The target was an alpha/beta hydrolase from Bacillales, or possibly one domain of it, with this sequence: MVRIVQPKPLYLKGKSKAVLLLHSFTSTNRDVKKLSQFLNEHEFSCYAPIYKGHGMAPEELAFTGITDWWESVEEGYKFLKNKYSEVAVIGISLGGIFALNVGQCLST

The starting design was a minibinder of 88 residues: MSEEERERIDEAIERYREELKRTDDPRERERILSEIARLLARGEIRTMEQYLRLKRENPYIDNYAFIVIYDENDRAKDARAVYLGGSQ

This is the structural model for those sequences.
């Protein structure tokens, strides 16, 4: 295999509770896959976006910036908020910054 | 948020930063980082700057996840840090 396949957001449907899982800079949502599966086994719905440019060739990451990555986070949060009134957000490293700020994207 | 309230939040964060300097216990760090997370989750423009300062001063923070619970109005009703280093 000589070609990198672009990773996709991870969505595991559960029941009444929702979790957005945010991976760290330069990694992918693979970093939160086991946690997502664990939470889903306990009936949480889980969504783990992958930031634009991540999981691809290094050149693609270099042409992205924090606003591109933030857009992936906003889309994931809005997706879950469309289905659930309460959403937990878990973030590692850079994901922690996004977790602390993402509610502002819909707060008016 | 008023400038006065912002100053009070900044002062509280500073006190917790000083407390972090006096502990190496992951459970105490978890408690203190959880208090800081609650202050940061109040939606401040300076949240990124404050987090980056905290990370620079305390590199072990990468071993913690931050968890924020958002209510139906997209407001943080809880925030905490959880230690990730546990095979224990």
């Amino acid at each position: 295999m000589v070609r990198i396949v672009q990773p996709k957001p991870l969505y595991l449907k559960g029941k009444s509770k929702a979790v957005l899982l945010l991976h760290s800079f330069t990694s992918t949502n693979r970093d939160v896959k086991k946690l997502s599966q664990f939470l889903n086994e306990h009936e949480f719905s889980c969504y783990a976006p992958i930031y634009k440019g991540h999981g691809m060739a290094p050149e693609e990451l270099a042409f992205t910036g924090i606003t591109d990555w933030w857009e992936s986070v906003e889309e994931g949060y809005k997706f879950l908020k469309n289905k659930y009134s309460e959403v937990a957000v878990i973030g590692i490293s850079l994901g922690g910054i996004f977790a602390l700020n993402v509610g502002q994207c819909l707060s008016t | 948020m008023s400038e006065e309230e912002r100053e009070r939040i900044d002062e509280a964060i500073e006190r917790y930063r000083e407390e972090l300097k006096r502990t190496d216990d992951p459970r105490e760090r978890e408690r203190i980082l959880s208090e800081i997370a609650r202050l940061l989750a109040r939606g401040e423009i300076r949240t990124m700057e404050q987090y980056l300062r905290l990370k620079r001063e305390n590199p072990y923070i990468d071993n913690y996840a931050f968890i924020v619970i958002y209510d139906e109005n997209d407001r943080a009703k809880d925030a905490r840090a959880v230690y990730l280093g546990g095979s224990q």

The site combined an exposed strand edge with the helix beside it. The binder's first strand paired with the target's strand through backbone hydrogen bonds at Val87, Val89 and Gly91. Binder side chains rested against the target helix that carries Gly96, Ile97, Ala99 and Leu100, while a binder loop met the target's Tyr77, Lys81 and Ser85. Nothing here was measured: all structures and effects on binding are computational predictions. Each round altered the best design so far, called the baseline.

The first round made the swap Ile61Ser, and according to the prediction, the variant bound the target worse than the baseline. Neither residue kept a steady contact with the target from this spot in the binder's fourth helix, and the only gain was binder Phe66 touching target Leu100. The contacts did not explain the loss, though a small polar residue may have supported the binder's own fold less well than isoleucine.

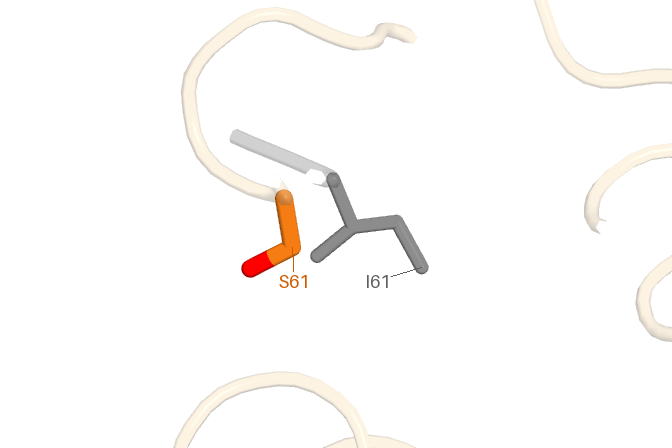
Ile61Ser, with the old side chain gray and the new one orange; target residues are blue in the close-ups, but none is near enough to be drawn here. These views use one predicted model apiece and draw its polar contacts as dashes; the text counts only contacts that most of the models share.

The Arg75Lys variant was predicted to bind about as well as the baseline. This binder loop position made no lasting target contact with either side chain, and the swap preserved its positive charge. Nearby, binder Tyr70 gained a hydrogen bond to the backbone of target Val102, while binder Asp74 slipped off target Gly103. Arginine stayed.

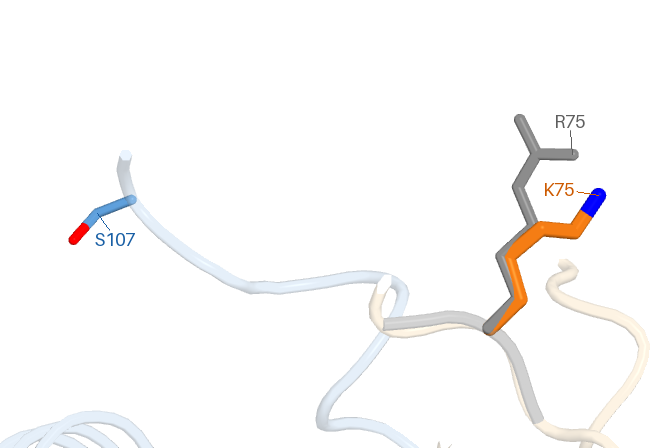
Arg75Lys, shown with target Ser107.

Tyr70Trp, in the binder's first strand, was expected to leave binding essentially as it was. Tyrosine had lain against target Tyr77, Val89, Val102 and Gly103, paired its backbone with Val87, and hydrogen-bonded to the backbone of Ala99 and Leu100. Tryptophan, whose ring also carries a hydrogen-bond donor, kept all of this except the bond to Leu100, and added packing against Leu100 and Asn101. Binder Asp74, however, lost its packing on target Tyr77 and Gly103. Gains and losses seemed to cancel, and tyrosine was retained.

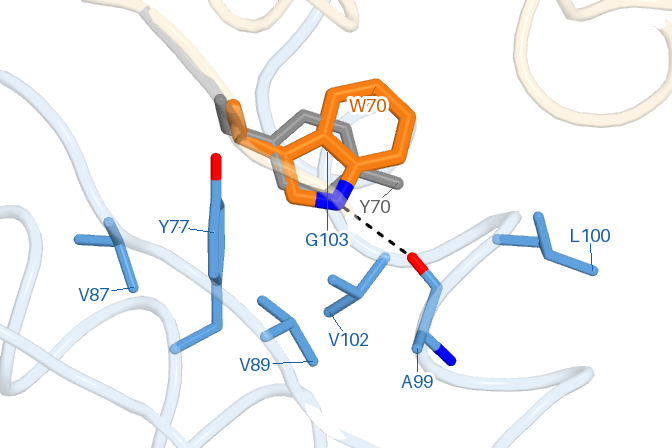
Tyr70Trp among target Tyr77, Val87, Val89, Ala99, Leu100, Val102 and Gly103.

Ala41Lys/Glu44Arg/Asp62Glu/Ile67Thr probably left the binder holding the target less tightly, by the computed comparison. Lys41 in the second helix and Arg44 in the following loop replaced residues that had only grazed the target, and both formed hydrogen bonds to its backbone between Leu100 and Gln104. In the fourth helix, Glu62 bonded to target Ser93, and in the strand, Thr67 still met target Ile90. Yet binder Thr47, Val68 and Ile69 lost their packing against target Asn101, Ala99 and Ala88, respectively. The new polar bonds may not have repaid that looser fit, but no single swap could be blamed, and the set was dropped.

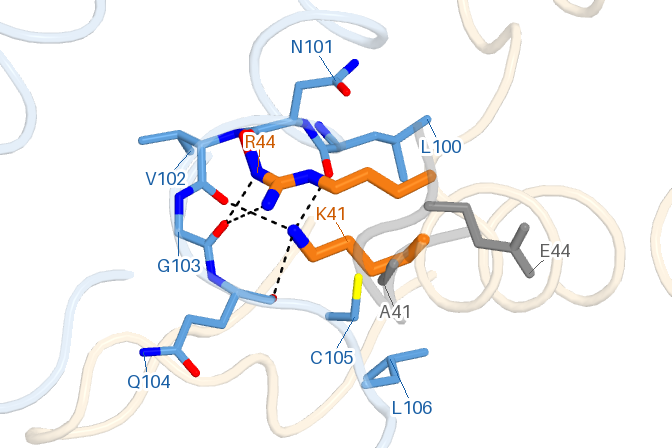
Ala41Lys and Glu44Arg beside the target stretch from Leu100 to Leu106.

For Asp74Ile, the prediction was that binding went down. From its binder loop, aspartate had formed a salt bridge with target Lys81 and a hydrogen bond with Tyr77, besides touching Gly103 and Leu106. Isoleucine packed against target Tyr77, Val102, Leu106 and Ser107 but could make neither polar interaction. This corner appeared to favor a side chain able to accept hydrogen bonds, so aspartate remained.

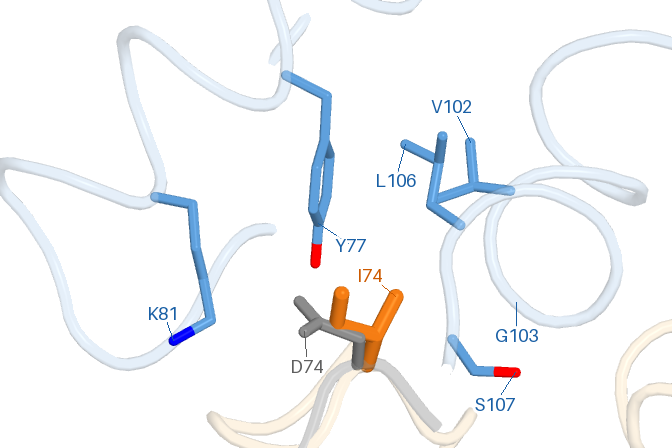
Asp74Ile with target Tyr77, Lys81, Val102, Gly103, Leu106 and Ser107.

According to the prediction, Leu40Met/Glu44Arg/Ala65Asn/Glu72Pro bound far worse than the baseline. In the second helix, Met40 largely gave up leucine's contact with target Leu100. Arg44 touched target Gln104, and Asn65 in the strand settled against Ile90. In the loop after that strand, Pro72 bonded through its backbone to target Lys81 but lost glutamate's backbone pairing with Ser85. Proline has no amide hydrogen to donate, so it may have frayed the end of the pairing, although the swaps were not tested separately. None was kept.

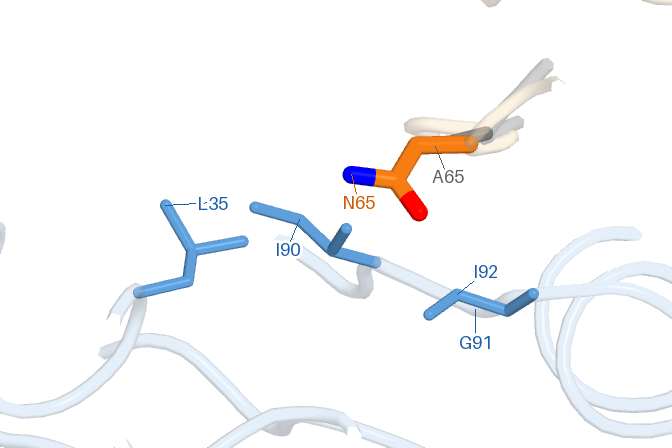
Ala65Asn near target Leu35, Ile90, Gly91 and Ile92.

The Tyr70Lys variant was computed to bind about as well as the baseline. Lysine's long chain still lay against target Tyr77, Val89 and Val102, and it hydrogen-bonded to the backbone of Ala99, Leu100 and Val102. The pairing with target Val87 and some neighboring packing disappeared, while binder Tyr64 gained a backbone pairing with target Ser93. An aromatic ring thus seemed dispensable if the side chain had reach and a donor at its tip. The baseline kept tyrosine.

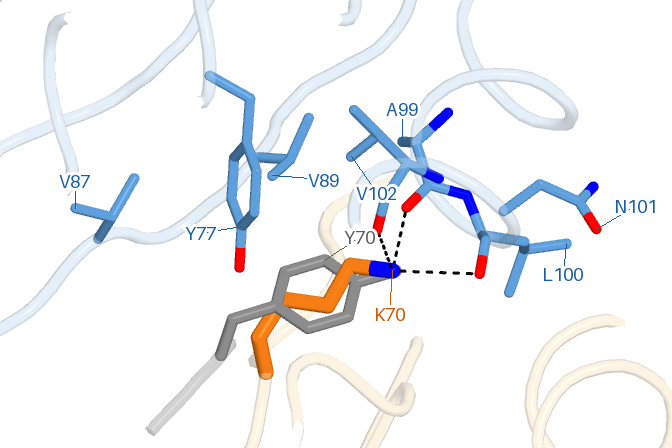
Tyr70Lys with target Tyr77, Val87, Val89 and Ala99 through Val102.

Tyr51Phe was expected to improve binding. Tyrosine, in the binder's third helix, had touched target Ile97 and hydrogen-bonded to the backbone of Ser93. Without the hydroxyl, the ring packed broadly against Ser93, Leu94, Gly96, Ile97 and Leu100. Binder Lys55 also reached target Leu94, and binder Tyr64 paired with the Ser93 backbone. A plain ring probably settled more easily into this largely nonpolar patch, and may have freed Ser93 for strand pairing. This variant became the baseline.

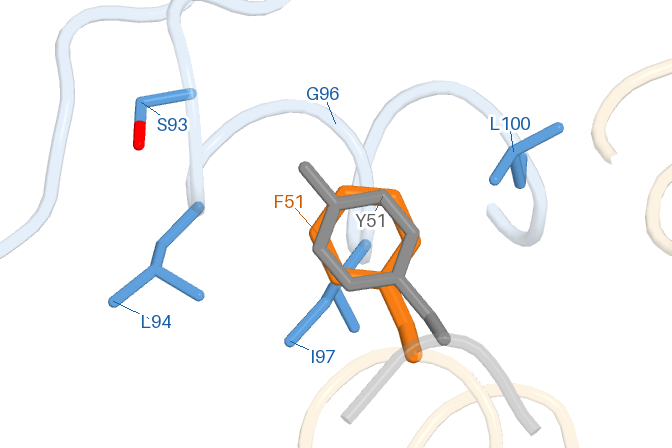
Tyr51Phe against target Ser93, Leu94, Gly96, Ile97 and Leu100.

Phe66Lys probably left the binder attached far less tightly, according to the calculation. Phenylalanine in the binder's first strand had paired its backbone with target Gly91 and laid its ring over Gly96. With lysine, the complex could not be modelled reliably, so no new contacts could be read. Glycine leaves room on a helix for a flat ring, and putting a charge in that sheltered space was likely costly. The swap was discarded.

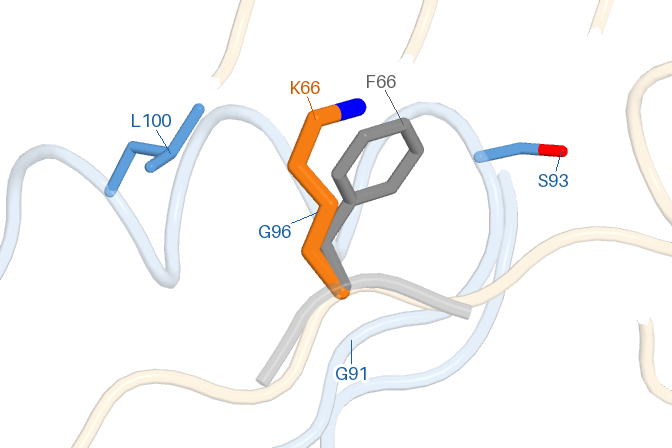
Phe66Lys with target Gly91, Ser93, Gly96 and Leu100.

The computed verdict on Tyr70Phe was that binding fell sharply. Phenylalanine still touched target Val89 and Val102, but the hydrogen bonds to Ala99 and Leu100 vanished, along with the Val87 pairing and the packing on Tyr77 and Gly103. Binder Ile69 also came away from target Glu86 and Ala88. Tryptophan and lysine, both tolerated in the earlier baseline, had each kept a bond to the Ala99 backbone, which suggested that a donor anchored this position. The tyrosine hydroxyl stayed.

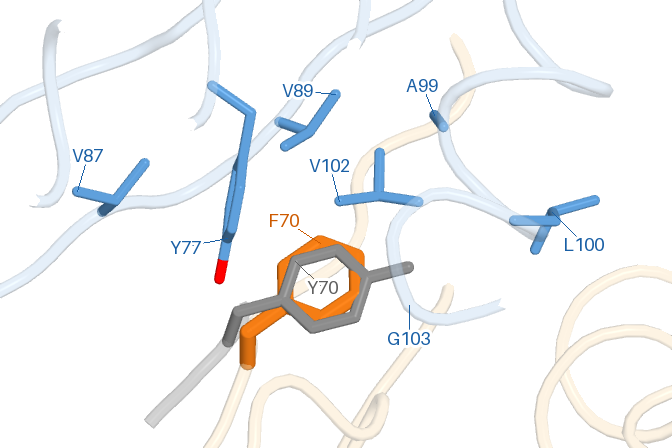
Tyr70Phe among target Tyr77, Val87, Val89, Ala99, Leu100, Val102 and Gly103.

According to the prediction, the Asp71Tyr variant bound much worse than the baseline. Aspartate, just beyond the binder's first strand, had made a backbone hydrogen bond to target Lys81. Tyrosine hardly reached that residue, and binder Glu72 took over the bond. Farther off, binder Phe51 lost target Leu94 and Gly96, and binder Ile69 lost Glu86. The bulky ring may have disturbed the loop and the binder's seating, though the local contacts did not account for so large a drop. It was not adopted.

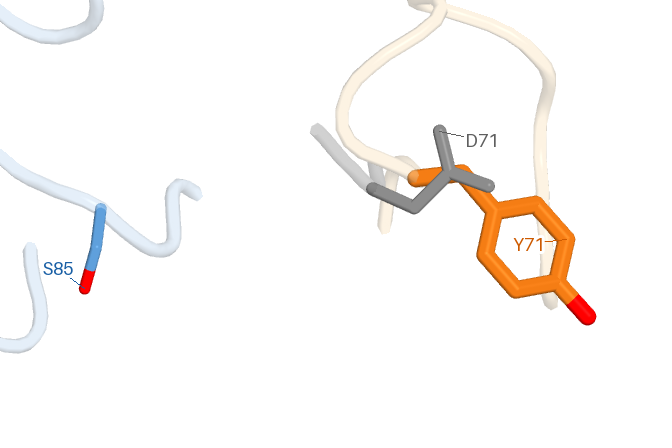
Asp71Tyr near target Ser85.

The Ala37Gly/Asp62Glu/Phe66Met/Val68Leu variant was predicted to bind far worse. In the strand, Met66 and Leu68 preserved the pairing with target Gly91 and Val89 and the packing on Gly96, Ala99 and Leu100. Gly37 in the second helix, like alanine, only brushed target Leu100, and Glu62 lacked the hydrogen bond that aspartate made to target Ser93 in this baseline. Binder Phe51 lost its hold on target Leu94, Gly96 and Leu100. Reshaped strand side chains might have displaced that ring, or glycine might have loosened its helix; the round could not tell these apart. The set was left behind.

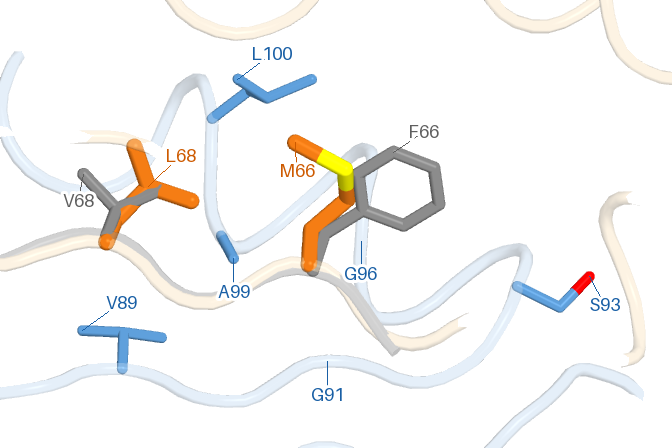
Val68Leu and Phe66Met with target Val89, Gly91, Ser93, Gly96, Ala99 and Leu100.

Lys55Tyr was expected to strengthen binding. Both residues packed against target Leu94 from the binder's third helix, one turn beyond Phe51. Elsewhere, binder Ala65 gained contact with target Ile92 and Phe51 lost contact with Ser93. The partner at position 55 was unchanged, but a broad, uncharged ring plausibly covered the leucine better than a flexible, charged chain. Tyr55 joined Phe51 in the baseline.

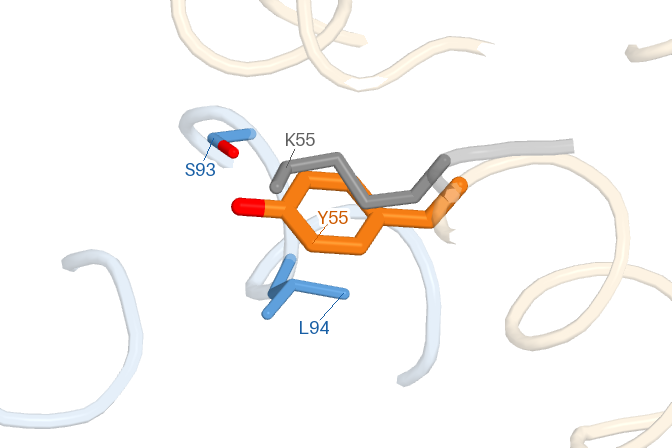
Lys55Tyr beside target Ser93 and Leu94.

Asp62Arg probably left binding about as tight as before, in the model. Aspartate in the binder's fourth helix had hydrogen-bonded to target Ser93, whereas arginine scarcely touched it. Since both losing the bond and reversing the charge made little difference, this contact appeared to contribute little. Aspartate was retained.

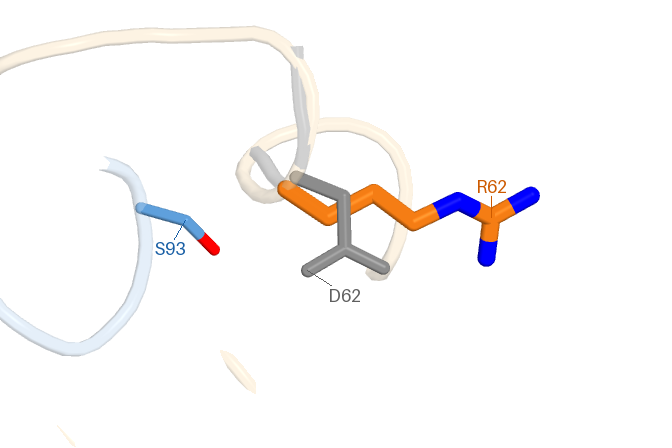
Asp62Arg next to target Ser93.

For Asp10Glu/Ile45Val/Tyr64Leu/Asp74Asn, the predicted direction of binding was up. Position 10 in the binder's first helix and position 45 in a loop had no steady target contact before or after, and Leu64 in the strand kept the backbone pairing with target Ser93. The clearest change was at Asn74, which traded the salt bridge with target Lys81 for a hydrogen bond and kept aspartate's contacts with Tyr77, Gly103 and Leu106. It also bonded to the Leu106 backbone and, through its own backbone, to Ser107. An amide can both donate and accept, which may suit this corner where isoleucine did not, but the gain could be credited only to the group. All four swaps entered the baseline.

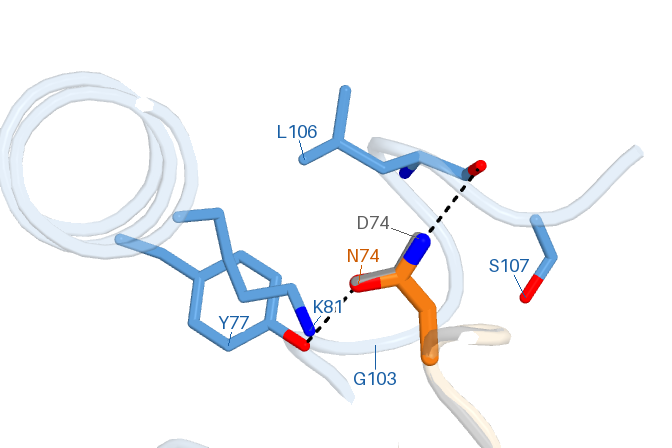
Asp74Asn with target Tyr77, Lys81, Gly103, Leu106 and Ser107.

According to the prediction, Phe51Pro/Leu52Met/Asp62Ser/Tyr70Ser bound far worse than the baseline. Proline, which tends to disrupt helices, kept only target Ile97 among the ring's former partners, and Met52 beside it moved from Ile97 to target Ile66 and Leu94. Ser62 lost the bond to target Ser93, and Ser70 made only glancing contact with target Tyr77 and Val87. The binder shifted on the target, its Leu40, Thr47 and Met48 leaving target Leu100, Asn101 and Ile97. Removing the large side chains at 51 and 70 together was a likely cause, though the individual effects were unresolved. The baseline stood.

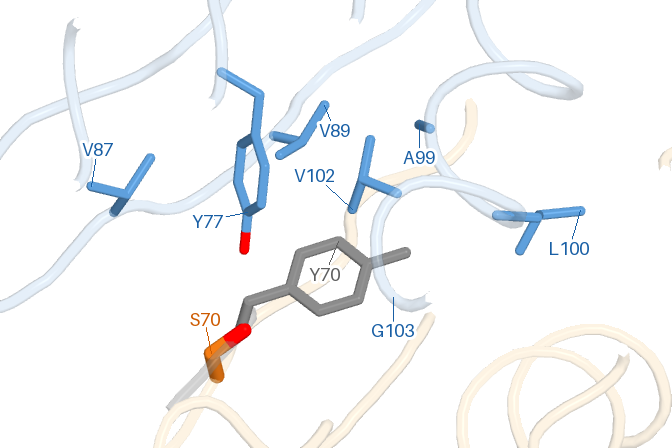
Tyr70Ser among target Tyr77, Val87, Val89, Ala99, Leu100, Val102 and Gly103.

The best design overall carried Asp10Glu/Ile45Val/Tyr51Phe/Lys55Tyr/Tyr64Leu/Asp74Asn. It was predicted to bind far better than the starting design, with a confidently modelled interface, and had this sequence: MSEEERERIEEAIERYREELKRTDDPRERERILSEIARLLARGEVRTMEQFLRLYRENPYIDNLAFIVIYDENNRAKDARAVYLGGSQ

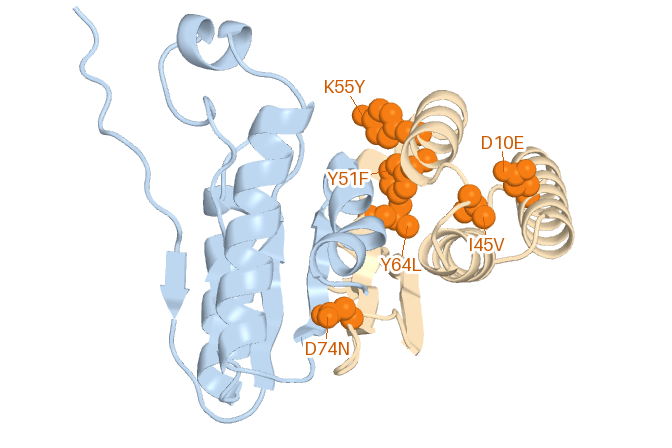
The whole final complex, with the target pale blue, the binder pale orange and the side chains that differ from the start as orange spheres.

The predictions favored a binder that paired its backbone along the target's Ser85, Val87, Val89, Gly91 and Ser93 and covered the adjoining nonpolar surface. On the binder, that meant phenylalanine at 51 against target Leu94, Gly96, Ile97 and Leu100, tyrosine at 55 over Leu94, and phenylalanine at 66 over Gly96, supported by binder Leu40, Met48 and Val68. Binder position 70 seemed to need a long side chain with a donor for the target backbone around Ala99; tyrosine, tryptophan and lysine all served. Position 74 did best with a small polar residue facing target Tyr77 and Lys81, with asparagine in the best design, while positions 62 and 75 tolerated the single swaps tried.

The predictions argued against lysine at binder position 66, loss of the donor at 70, a bulky ring at 71, isoleucine at 74 and serine at 61, even though that last position lay away from the target. Prolines at 51 and 72 were suspect, but appeared only alongside other swaps. Extra hydrogen bonds at the rim brought no predicted benefit when the packing along the strand and helix loosened with them.